Designing a small helical binder for ribonuclease VapC

How does a small protein grip a surface where greasy patches lie among exposed backbone and charged side chains? That is the problem at this site on ribonuclease VapC from Planctomycetota. Leucines and proline rings offer carbon to cover, but the polar groups beside them need either water or a partner.

The target sequence is: MLVYLDSVICIYAVEGAPSFQARARARLAKAVAAKGIPVISDLTWLECRFKPIRLRDAVGLAEMEAFLNSSDVLRAPITTTVFERACQIRARHNFRLADALHLAAAIEPGCDLFLTNDHRLGKFPDIAVEVLG

Our starting binder, 68 residues long, is: MPSEDIREFLEELKKSPLKDYYLVMAHLVRKGDDERLKHWAKDLLRVAGLEEVSVDEFAKVVKEYVNQ

The two are predicted to dock like this:
């Protein structure tokens, strides 16, 4: 079972406000206990690291990189086919580009679940979407 | 490319910076998703400079390799 993590889920798990962090960590622990593999993409890598780099927060950056580089996390490559699917998703659903890219990056490697906090994505039909919170 | 050479390539792939291609392909084999498997195989062959290798032959060996 592959569980794709929207960037905000990673951000909450590492540096979120206590209630959001606890919820994100509990859901990830549940997925891993059920032998699910967390999946991220190069977009997740970019989006999670932008803020600590901008703020010159070396400790925060190191903590985020430790999470994203964990051997328990699969980083699915973004391929040309991912970009093509993202284009189709954005055209059909008028999602933001980043959201369409995340959805495509989850669909193409065959992820079973897309985990997000964004209720606007909850009705997307081409992958099971779970909205946390 | 002979199937033994493809198997050797897959052994090296698992130890390389491209190992996540193997993990994705293995997952897709277990799901029986041949179409997506071939998408990932084609992209891997392009990135590895092996575009002369048949995507269909490569994917067949990947399926055999994962199921052994």
């Amino acid at each position: 079972m592959l569980v794709y993590l929207d960037s905000v889920i990673c951000i909450y798990a590492v540096e979120g406000a206590p209630s959001f962090q606890a919820r994100a960590r509990a859901r990830l622990a549940k997925a891993v206990a059920a032998k699910g593999i967390p999946v991220i993409s190069d977009l997740t890598w970019l989006e999670c690291r932008f803020k600590p780099i901008r703020l010159r927060d070396a400790v925060g950056l190191a903590e985020m990189e430790a999470f994203l580089n964990s051997s328990d996390v699969l980083r699915a490559p973004i391929t040309t086919t991912v970009f093509e699917r993202a284009c189709q998703i954005r055209a059909r659903h008028n999602f933001r580009l980043a959201d369409a890219l995340h959805l495509a990056a989850a669909i193409e490697p065959g992820c079973d679940l897309f985990l997000t906090n964004d209720h606007r994505l909850g009705k997307f039909p081409d992958i099971a979407v779970e909205v946390l919170g | 490319m002979p199937s033994e050479d493809i198997r050797e390539f897959l052994e090296e792939l698992k130890k390389s910076p491209l190992k996540d291609y193997y993990l994705v392909m293995a997952h897709l084999v277990r799901k029986g998703d041949d179409e997506r498997l071939k998408h990932w195989a084609k992209d891997l062959l392009r990135v590895a400079g092996l575009e002369e290798v048949s995507v269909d032959e490569f994917a067949k060996v990947v399926k055999e390799y994962v199921n052994q």

The structures we discuss are computed, and every effect on binding is a prediction rather than a measurement.

The binder presents its second and third helices to the target. Along the second, D20, Y21 and L23 meet target R75, P77 and L74 respectively, while V24 and L28 rest against target P109. Binder H27 and K31 hydrogen-bond to the backbone of target G110, and K31 pairs with target D112. On the third helix, W40 spans target P77, T79, E108 and P109, with binder R36, H39 and D43 alongside. All the changes we follow are in the binder.

Trial 1. With V to I at position 24 in place, predicted binding is much stronger than for the starting design. Valine touches only target P109, whereas isoleucine, one carbon larger, also reaches target L74 and A76. It probably fills this nonpolar patch more completely. Nearby, binder D20 trades packing against target R75 for a hydrogen bond to its backbone and contact with target L74. This design becomes the running best.

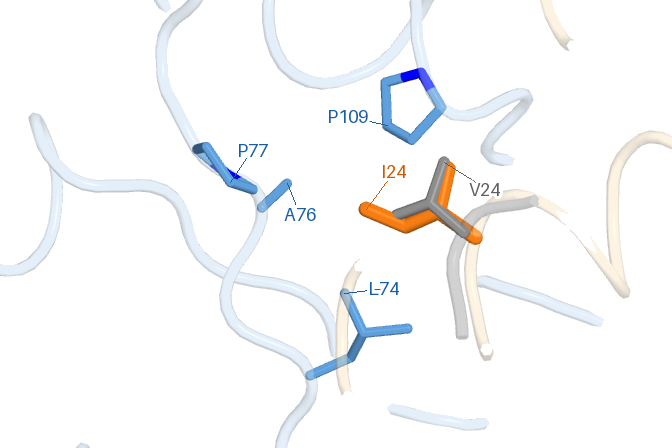
V to I at position 24 beside target L74, A76, P77 and P109, with the old side chain gray, the new one orange and target residues blue. Dashes in these pictures mark polar contacts in a single prediction; the discussion ignores those that don't recur across predictions.

Trial 2. If we change D to L at position 20 and H to V at position 39, the binder is expected to bind less strongly. L20 touches target P77 instead of L74 and lacks the hydrogen bond to target R75. V39 still meets target T81, but binder Y21, I24 and D43 each lose some packing. The interface may be loosening, though we cannot assign that to either change. Neither is kept.

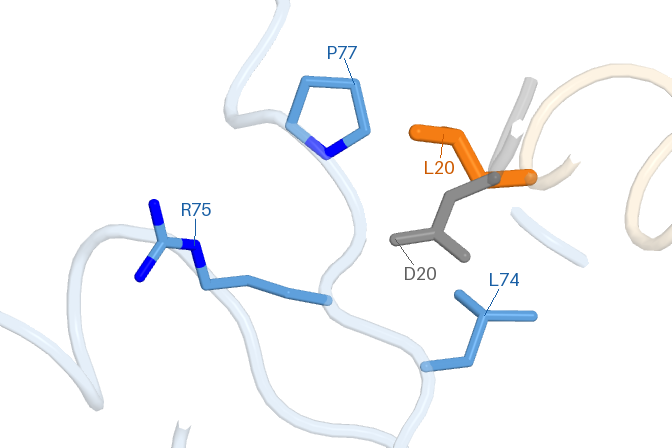
D to L at position 20, with target L74, R75 and P77.

Trial 3. Next come Y to L at position 21 and L to S at position 28; relative to the running best, predicted binding deteriorates sharply. The old side chains lie against target P77 and P109 respectively, and neither replacement holds a lasting contact. New hydrogen bonds from binder H27 and R36 apparently cannot make up for the lost packing on the prolines. We discard the pair.

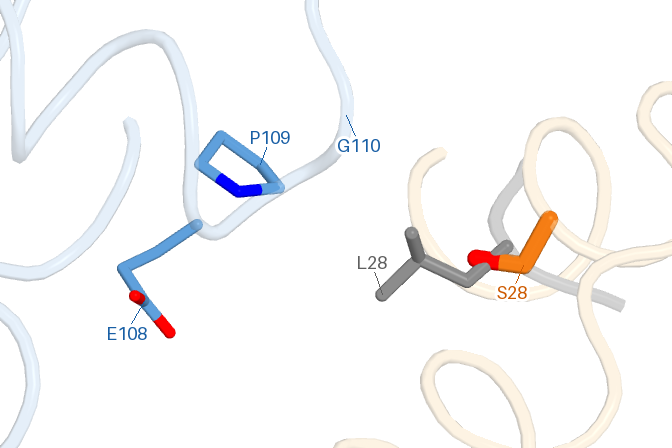
L to S at position 28, with target E108, P109 and G110.

Trial 4. Introduced into the running best, I to Y at position 24 produces a large loss in predicted binding. Isoleucine sits among target L74, A76 and P109, while the tyrosine variant cannot be placed reliably. A bulky ring with a polar tip is plausibly more than this space can accept. I24 stays.

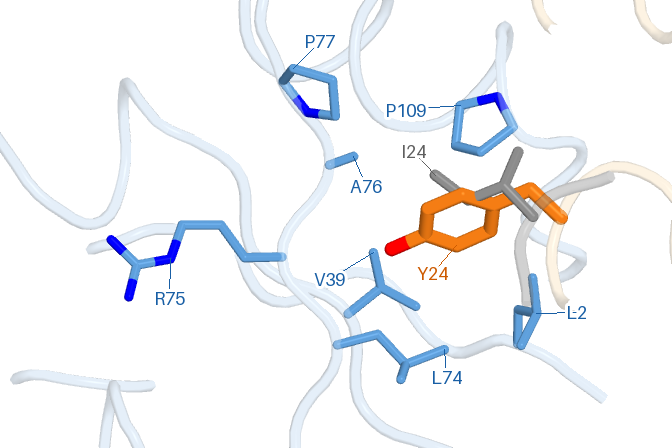
I to Y at position 24, with target residues including L74, A76 and P109.

Trial 5. With L to M at position 28 and W to D at position 40 in place, modelled binding is far weaker than for the running best. L28 touches target P109, and W40 both covers the proline patch and hydrogen-bonds to the backbone of target E108. No trustworthy complex emerges for the variant. Replacing a broad ring with a small acid near a target glutamate looks costly, but the methionine may contribute too. Both changes are dropped.

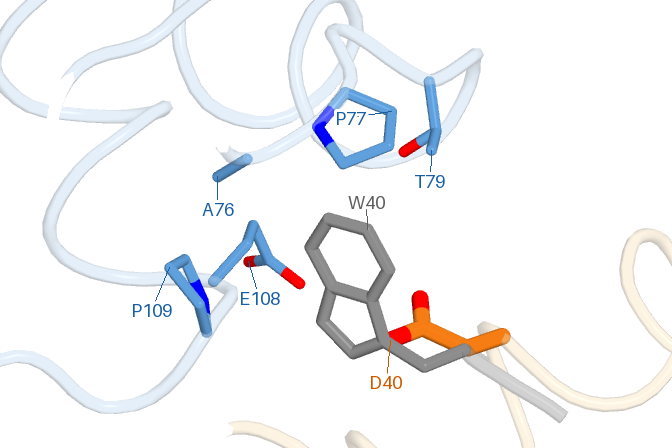
W to D at position 40, laid onto the earlier design's pose, with target P77, T79, E108 and P109.

Trial 6. If we change H to N at position 39, the binder is predicted to bind more strongly. Both side chains rest against target T81 from the third helix, so the contacts do not explain the gain. Perhaps a compact amide simply sits more comfortably beside that small polar residue. N39 joins I24 in the running best.

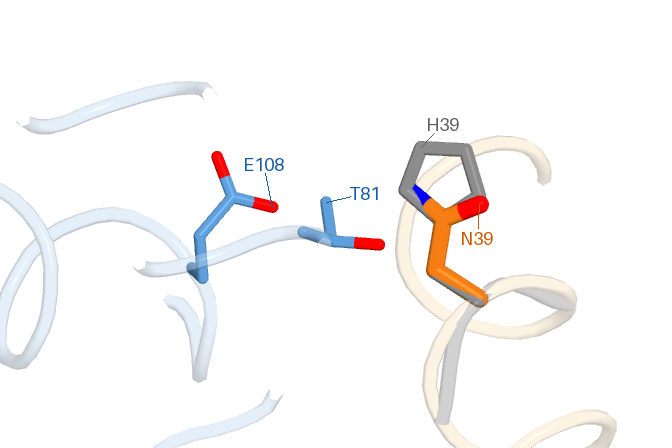
H to N at position 39, with target T81 and E108.

Trial 7. For L to V at position 28, computed binding deteriorates greatly relative to the running best. Leucine reaches target P109; with valine, the binder's placement is uncertain. Valine is shorter and branches close to the backbone, which helices tend to dislike, so either reach or helix stability could be at fault. We keep L28.

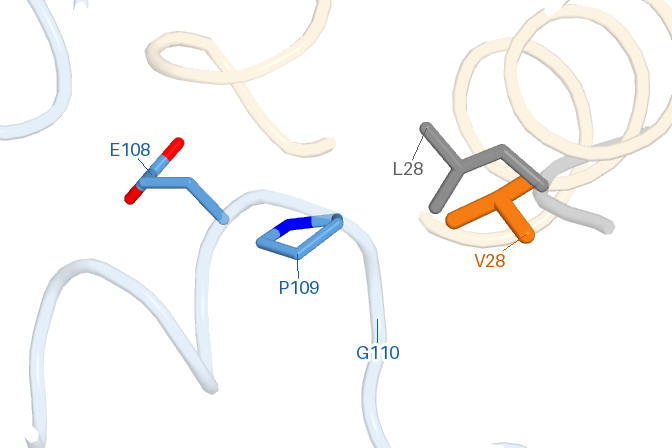
L to V at position 28, overlaid on the earlier design's pose, with target E108, P109 and G110.

Trial 8. Introduced into the running best, N to M at position 39 produces a large predicted loss in binding. Asparagine packs against target T81, but methionine only grazes target T81 and E108. A long, flexible, nonpolar chain seems poorly suited to these polar neighbors. N39 remains.

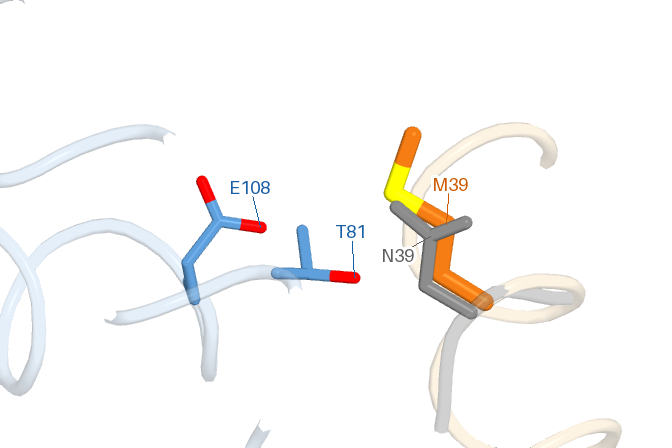
N to M at position 39, with target T81 and E108.

Trial 9. With D to Q at position 20 and K to R at position 63 in place, predicted binding is stronger than for the running best. Glutamine gives up aspartate's hydrogen bond to the backbone of target R75, but keeps target L74 and adds P77. Position 63, on the fourth helix, has no lasting target contact before or after. The longer, neutral Q20 is the tempting explanation, although this trial does not isolate it. Both changes are carried forward.

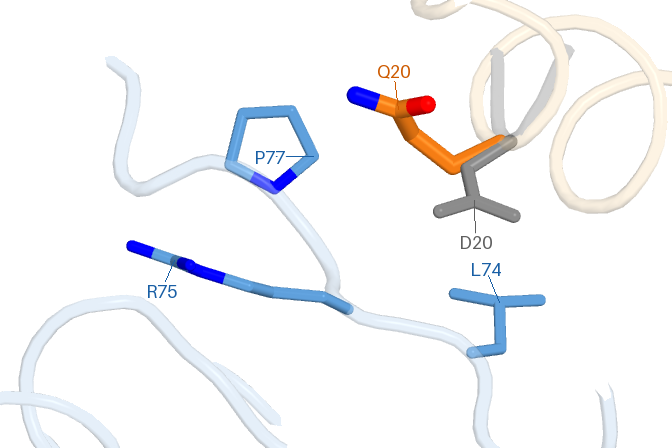
D to Q at position 20, with target L74, R75 and P77.

Trial 10. If we change Y to E at position 21, the binder is expected to bind far less strongly. Tyrosine lies against target P77, and aromatic rings are generally good partners for proline. Glutamate substitutes a charge for that flat surface, which may be why no dependable bound arrangement appears. We retain Y21.

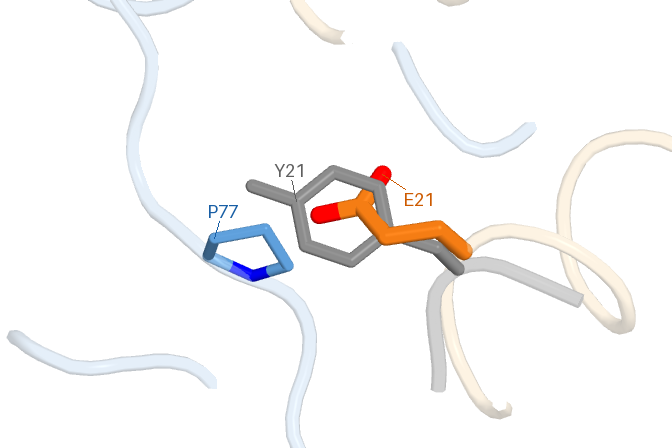
Y to E at position 21, with target P77.

Trial 11. Now take I to V at position 24 with H to Q at position 27; predicted binding deteriorates steeply. Here valine touches the same target residues as isoleucine, though its earlier comparison suggests it still carries a cost. Q27 keeps target L2 but loses histidine's packing and backbone hydrogen bond at target G110. A salt bridge that binder R36 makes with target E108 in the running best also disappears. Both changes may matter, and neither is adopted.

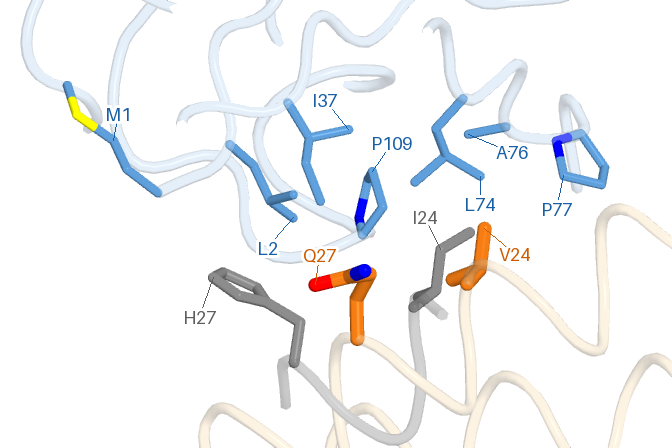
I to V at position 24 and H to Q at position 27, with target residues including L2, L74, A76 and P109.

Trial 12. Introduced into the running best, W to R at position 40 produces a large loss in modelled binding. This time the tryptophan changes alone, and again the complex is uncertain. Arginine is long and can donate hydrogen bonds, but it presumably cannot reproduce the broad ring's packing across target P77, T79, E108 and P109. W40 stays.

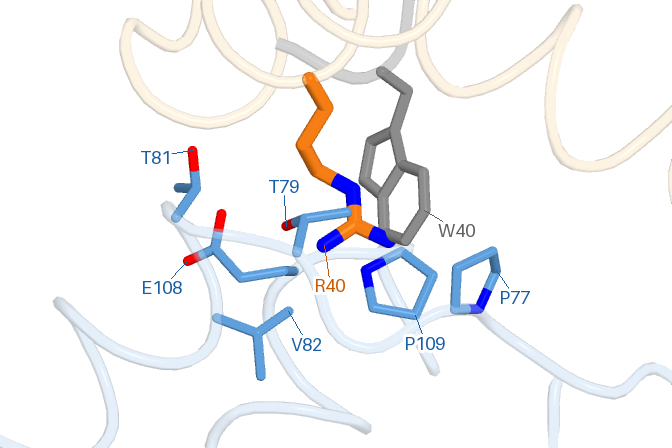
W to R at position 40, laid onto the earlier design's pose, with target P77, T79, E108 and P109.

Trial 13. With L to F at position 23 and I to T at position 24 in place, predicted binding is much weaker. Both original residues touch target L74, with I24 extending to target A76 and P109; the new contacts cannot be read with confidence. Threonine would bring a hydroxyl into a nonpolar patch, and phenylalanine might crowd it. The running best is unchanged.

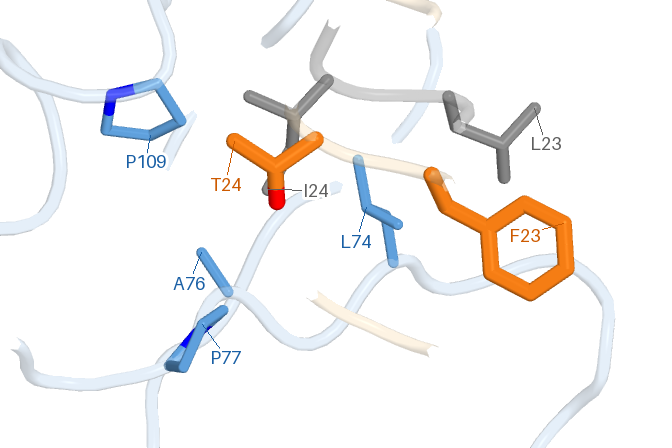
L to F at position 23 and I to T at position 24, with target L74, A76, P77 and P109.

Trial 14. If we change Q to H at position 20 and Y to L at position 21, the binder is predicted to bind much less strongly. Both outgoing residues contact target P77, and the variant has no well-defined position on the target. That fits a need for tyrosine's ring, although we cannot separate out the histidine's effect. We keep neither change.

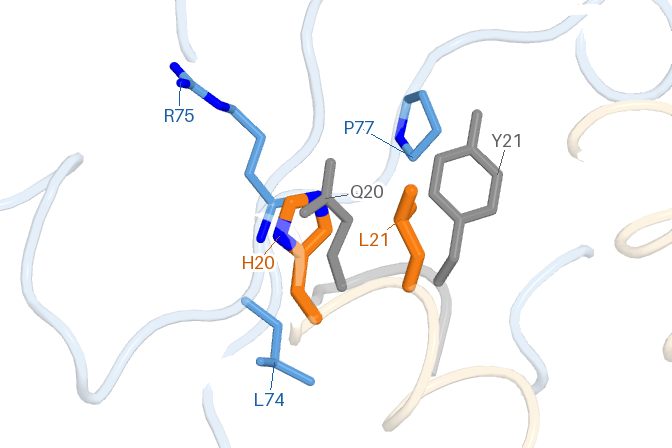
Q to H at position 20 and Y to L at position 21, with target L74, R75 and P77.

Trial 15. For I to V at position 24 together with L to I at position 28, computed binding deteriorates greatly. I24 and L28 share target P109, and their replacements yield no reliable docking geometry. Both new residues are still nonpolar, which suggests that size and branching matter around this proline. The pair is set aside.

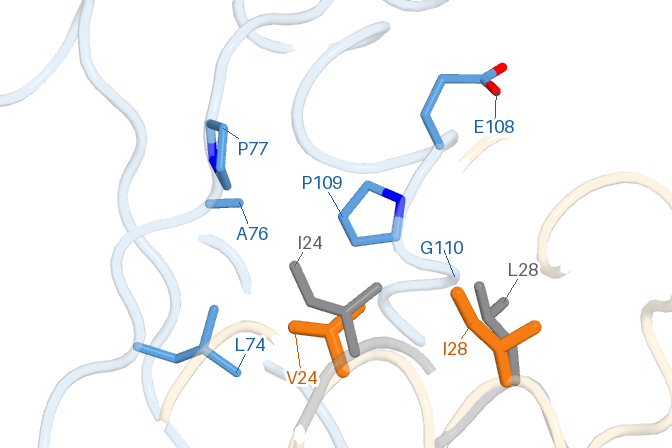
I to V at position 24 and L to I at position 28, overlaid on the earlier design's pose, with target L74, A76, P109 and G110.

Trial 16. Introduced together, Y to M at position 21 and R to H at position 36 produce a large loss in predicted binding. They remove the ring on target P77 and the arginine that pairs with target E108, and the resulting contacts are uncertain. Either could hurt, though this again fits a preference for tyrosine at 21. The running best stands.

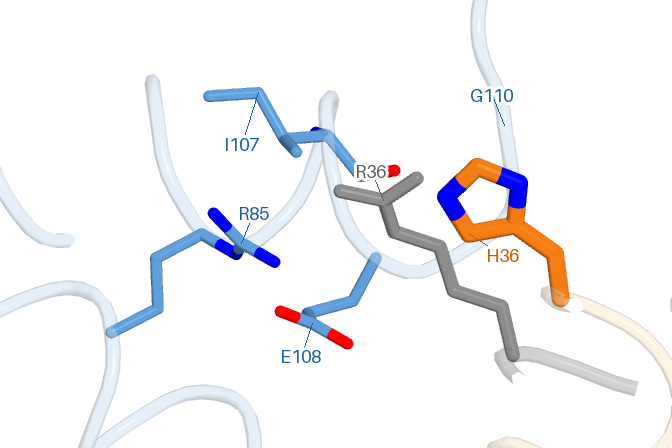
R to H at position 36, with target R85, I107, E108 and G110.

Trial 17. With L to D at position 23 in place, predicted binding is about the same as for the running best. Aspartate only brushes target L74, where leucine packs, and binder I24 also loses touch with that residue. We can infer that this packing contributes relatively little. With no gain, L23 is retained.

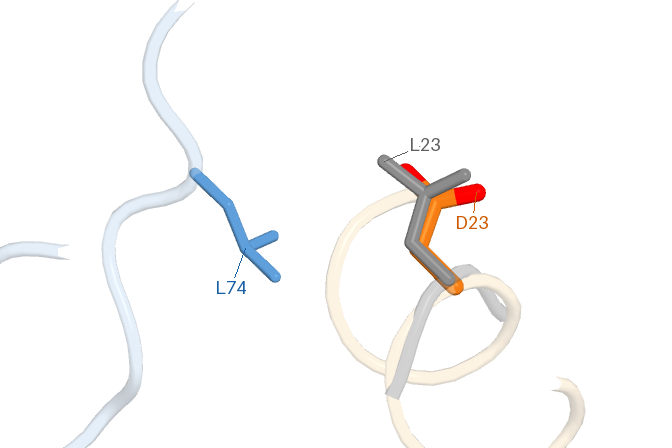
L to D at position 23, with target L74.

Trial 18. If we change Q to R at position 20, the binder is expected to bind about as strongly. Arginine keeps target P77 and hydrogen-bonds to the backbone of target R75, but also approaches that residue's positive charge. Binder positions 20 and 24 both lose target L74. The gains and costs may cancel, and Q20 stays.

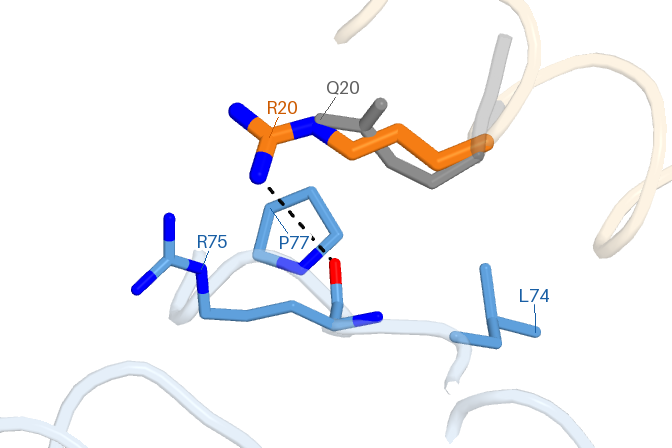
Q to R at position 20, with target L74, R75 and P77.

Trial 19. For E to K at position 4 with R to K at position 36, predicted binding improves relative to the running best. Position 4, on the first helix, makes no sustained target contact in either form. K36 keeps the packing against target E108 and adds target I107, but loses the salt bridge and remains near the like charge of target R85. The added packing may help, yet the contacts do not settle which change is responsible. Both are kept.

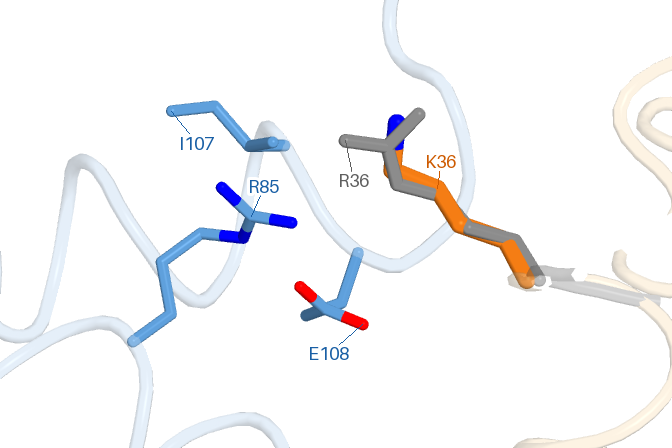
R to K at position 36, with target R85, I107 and E108.

The best design overall therefore carries K4, Q20, I24, K36, N39 and R63. It is predicted to bind far more strongly than the start, and its interface is modelled with confidence.

Its sequence is: MPSKDIREFLEELKKSPLKQYYLIMAHLVRKGDDEKLKNWAKDLLRVAGLEEVSVDEFAKVVREYVNQ

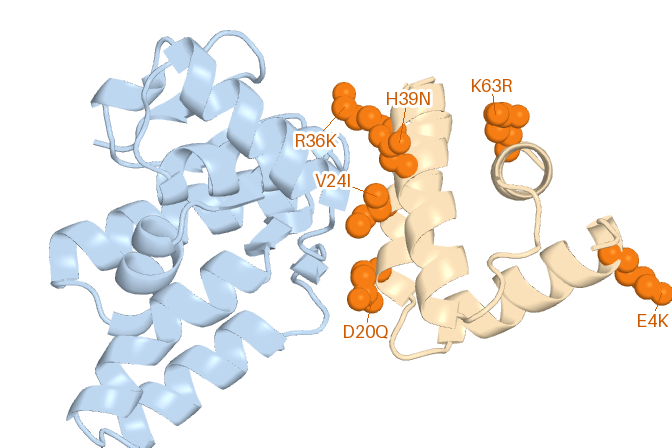
The whole final complex, with the target pale blue, the binder pale orange and side chains that differ from the start as orange spheres.

So what does this target want? The predictions favor closely fitted cover for its P77 and P109: from the binder, aromatic rings at 21 and 40, isoleucine at 24 and leucine at 28. Around that core they favor compact, polar asparagine at 39. The best design also retains H27 and K31 against the backbone of target G110, though neither is tested alone. Glutamine at 20 and lysine at 36 are favored within paired changes, and there is some latitude for arginine at 20 or aspartate at 23. The predictions argue against replacing either aromatic ring with a charge, using valine or tyrosine at 24, shortening the leucine at 28, or putting a long nonpolar chain at 39.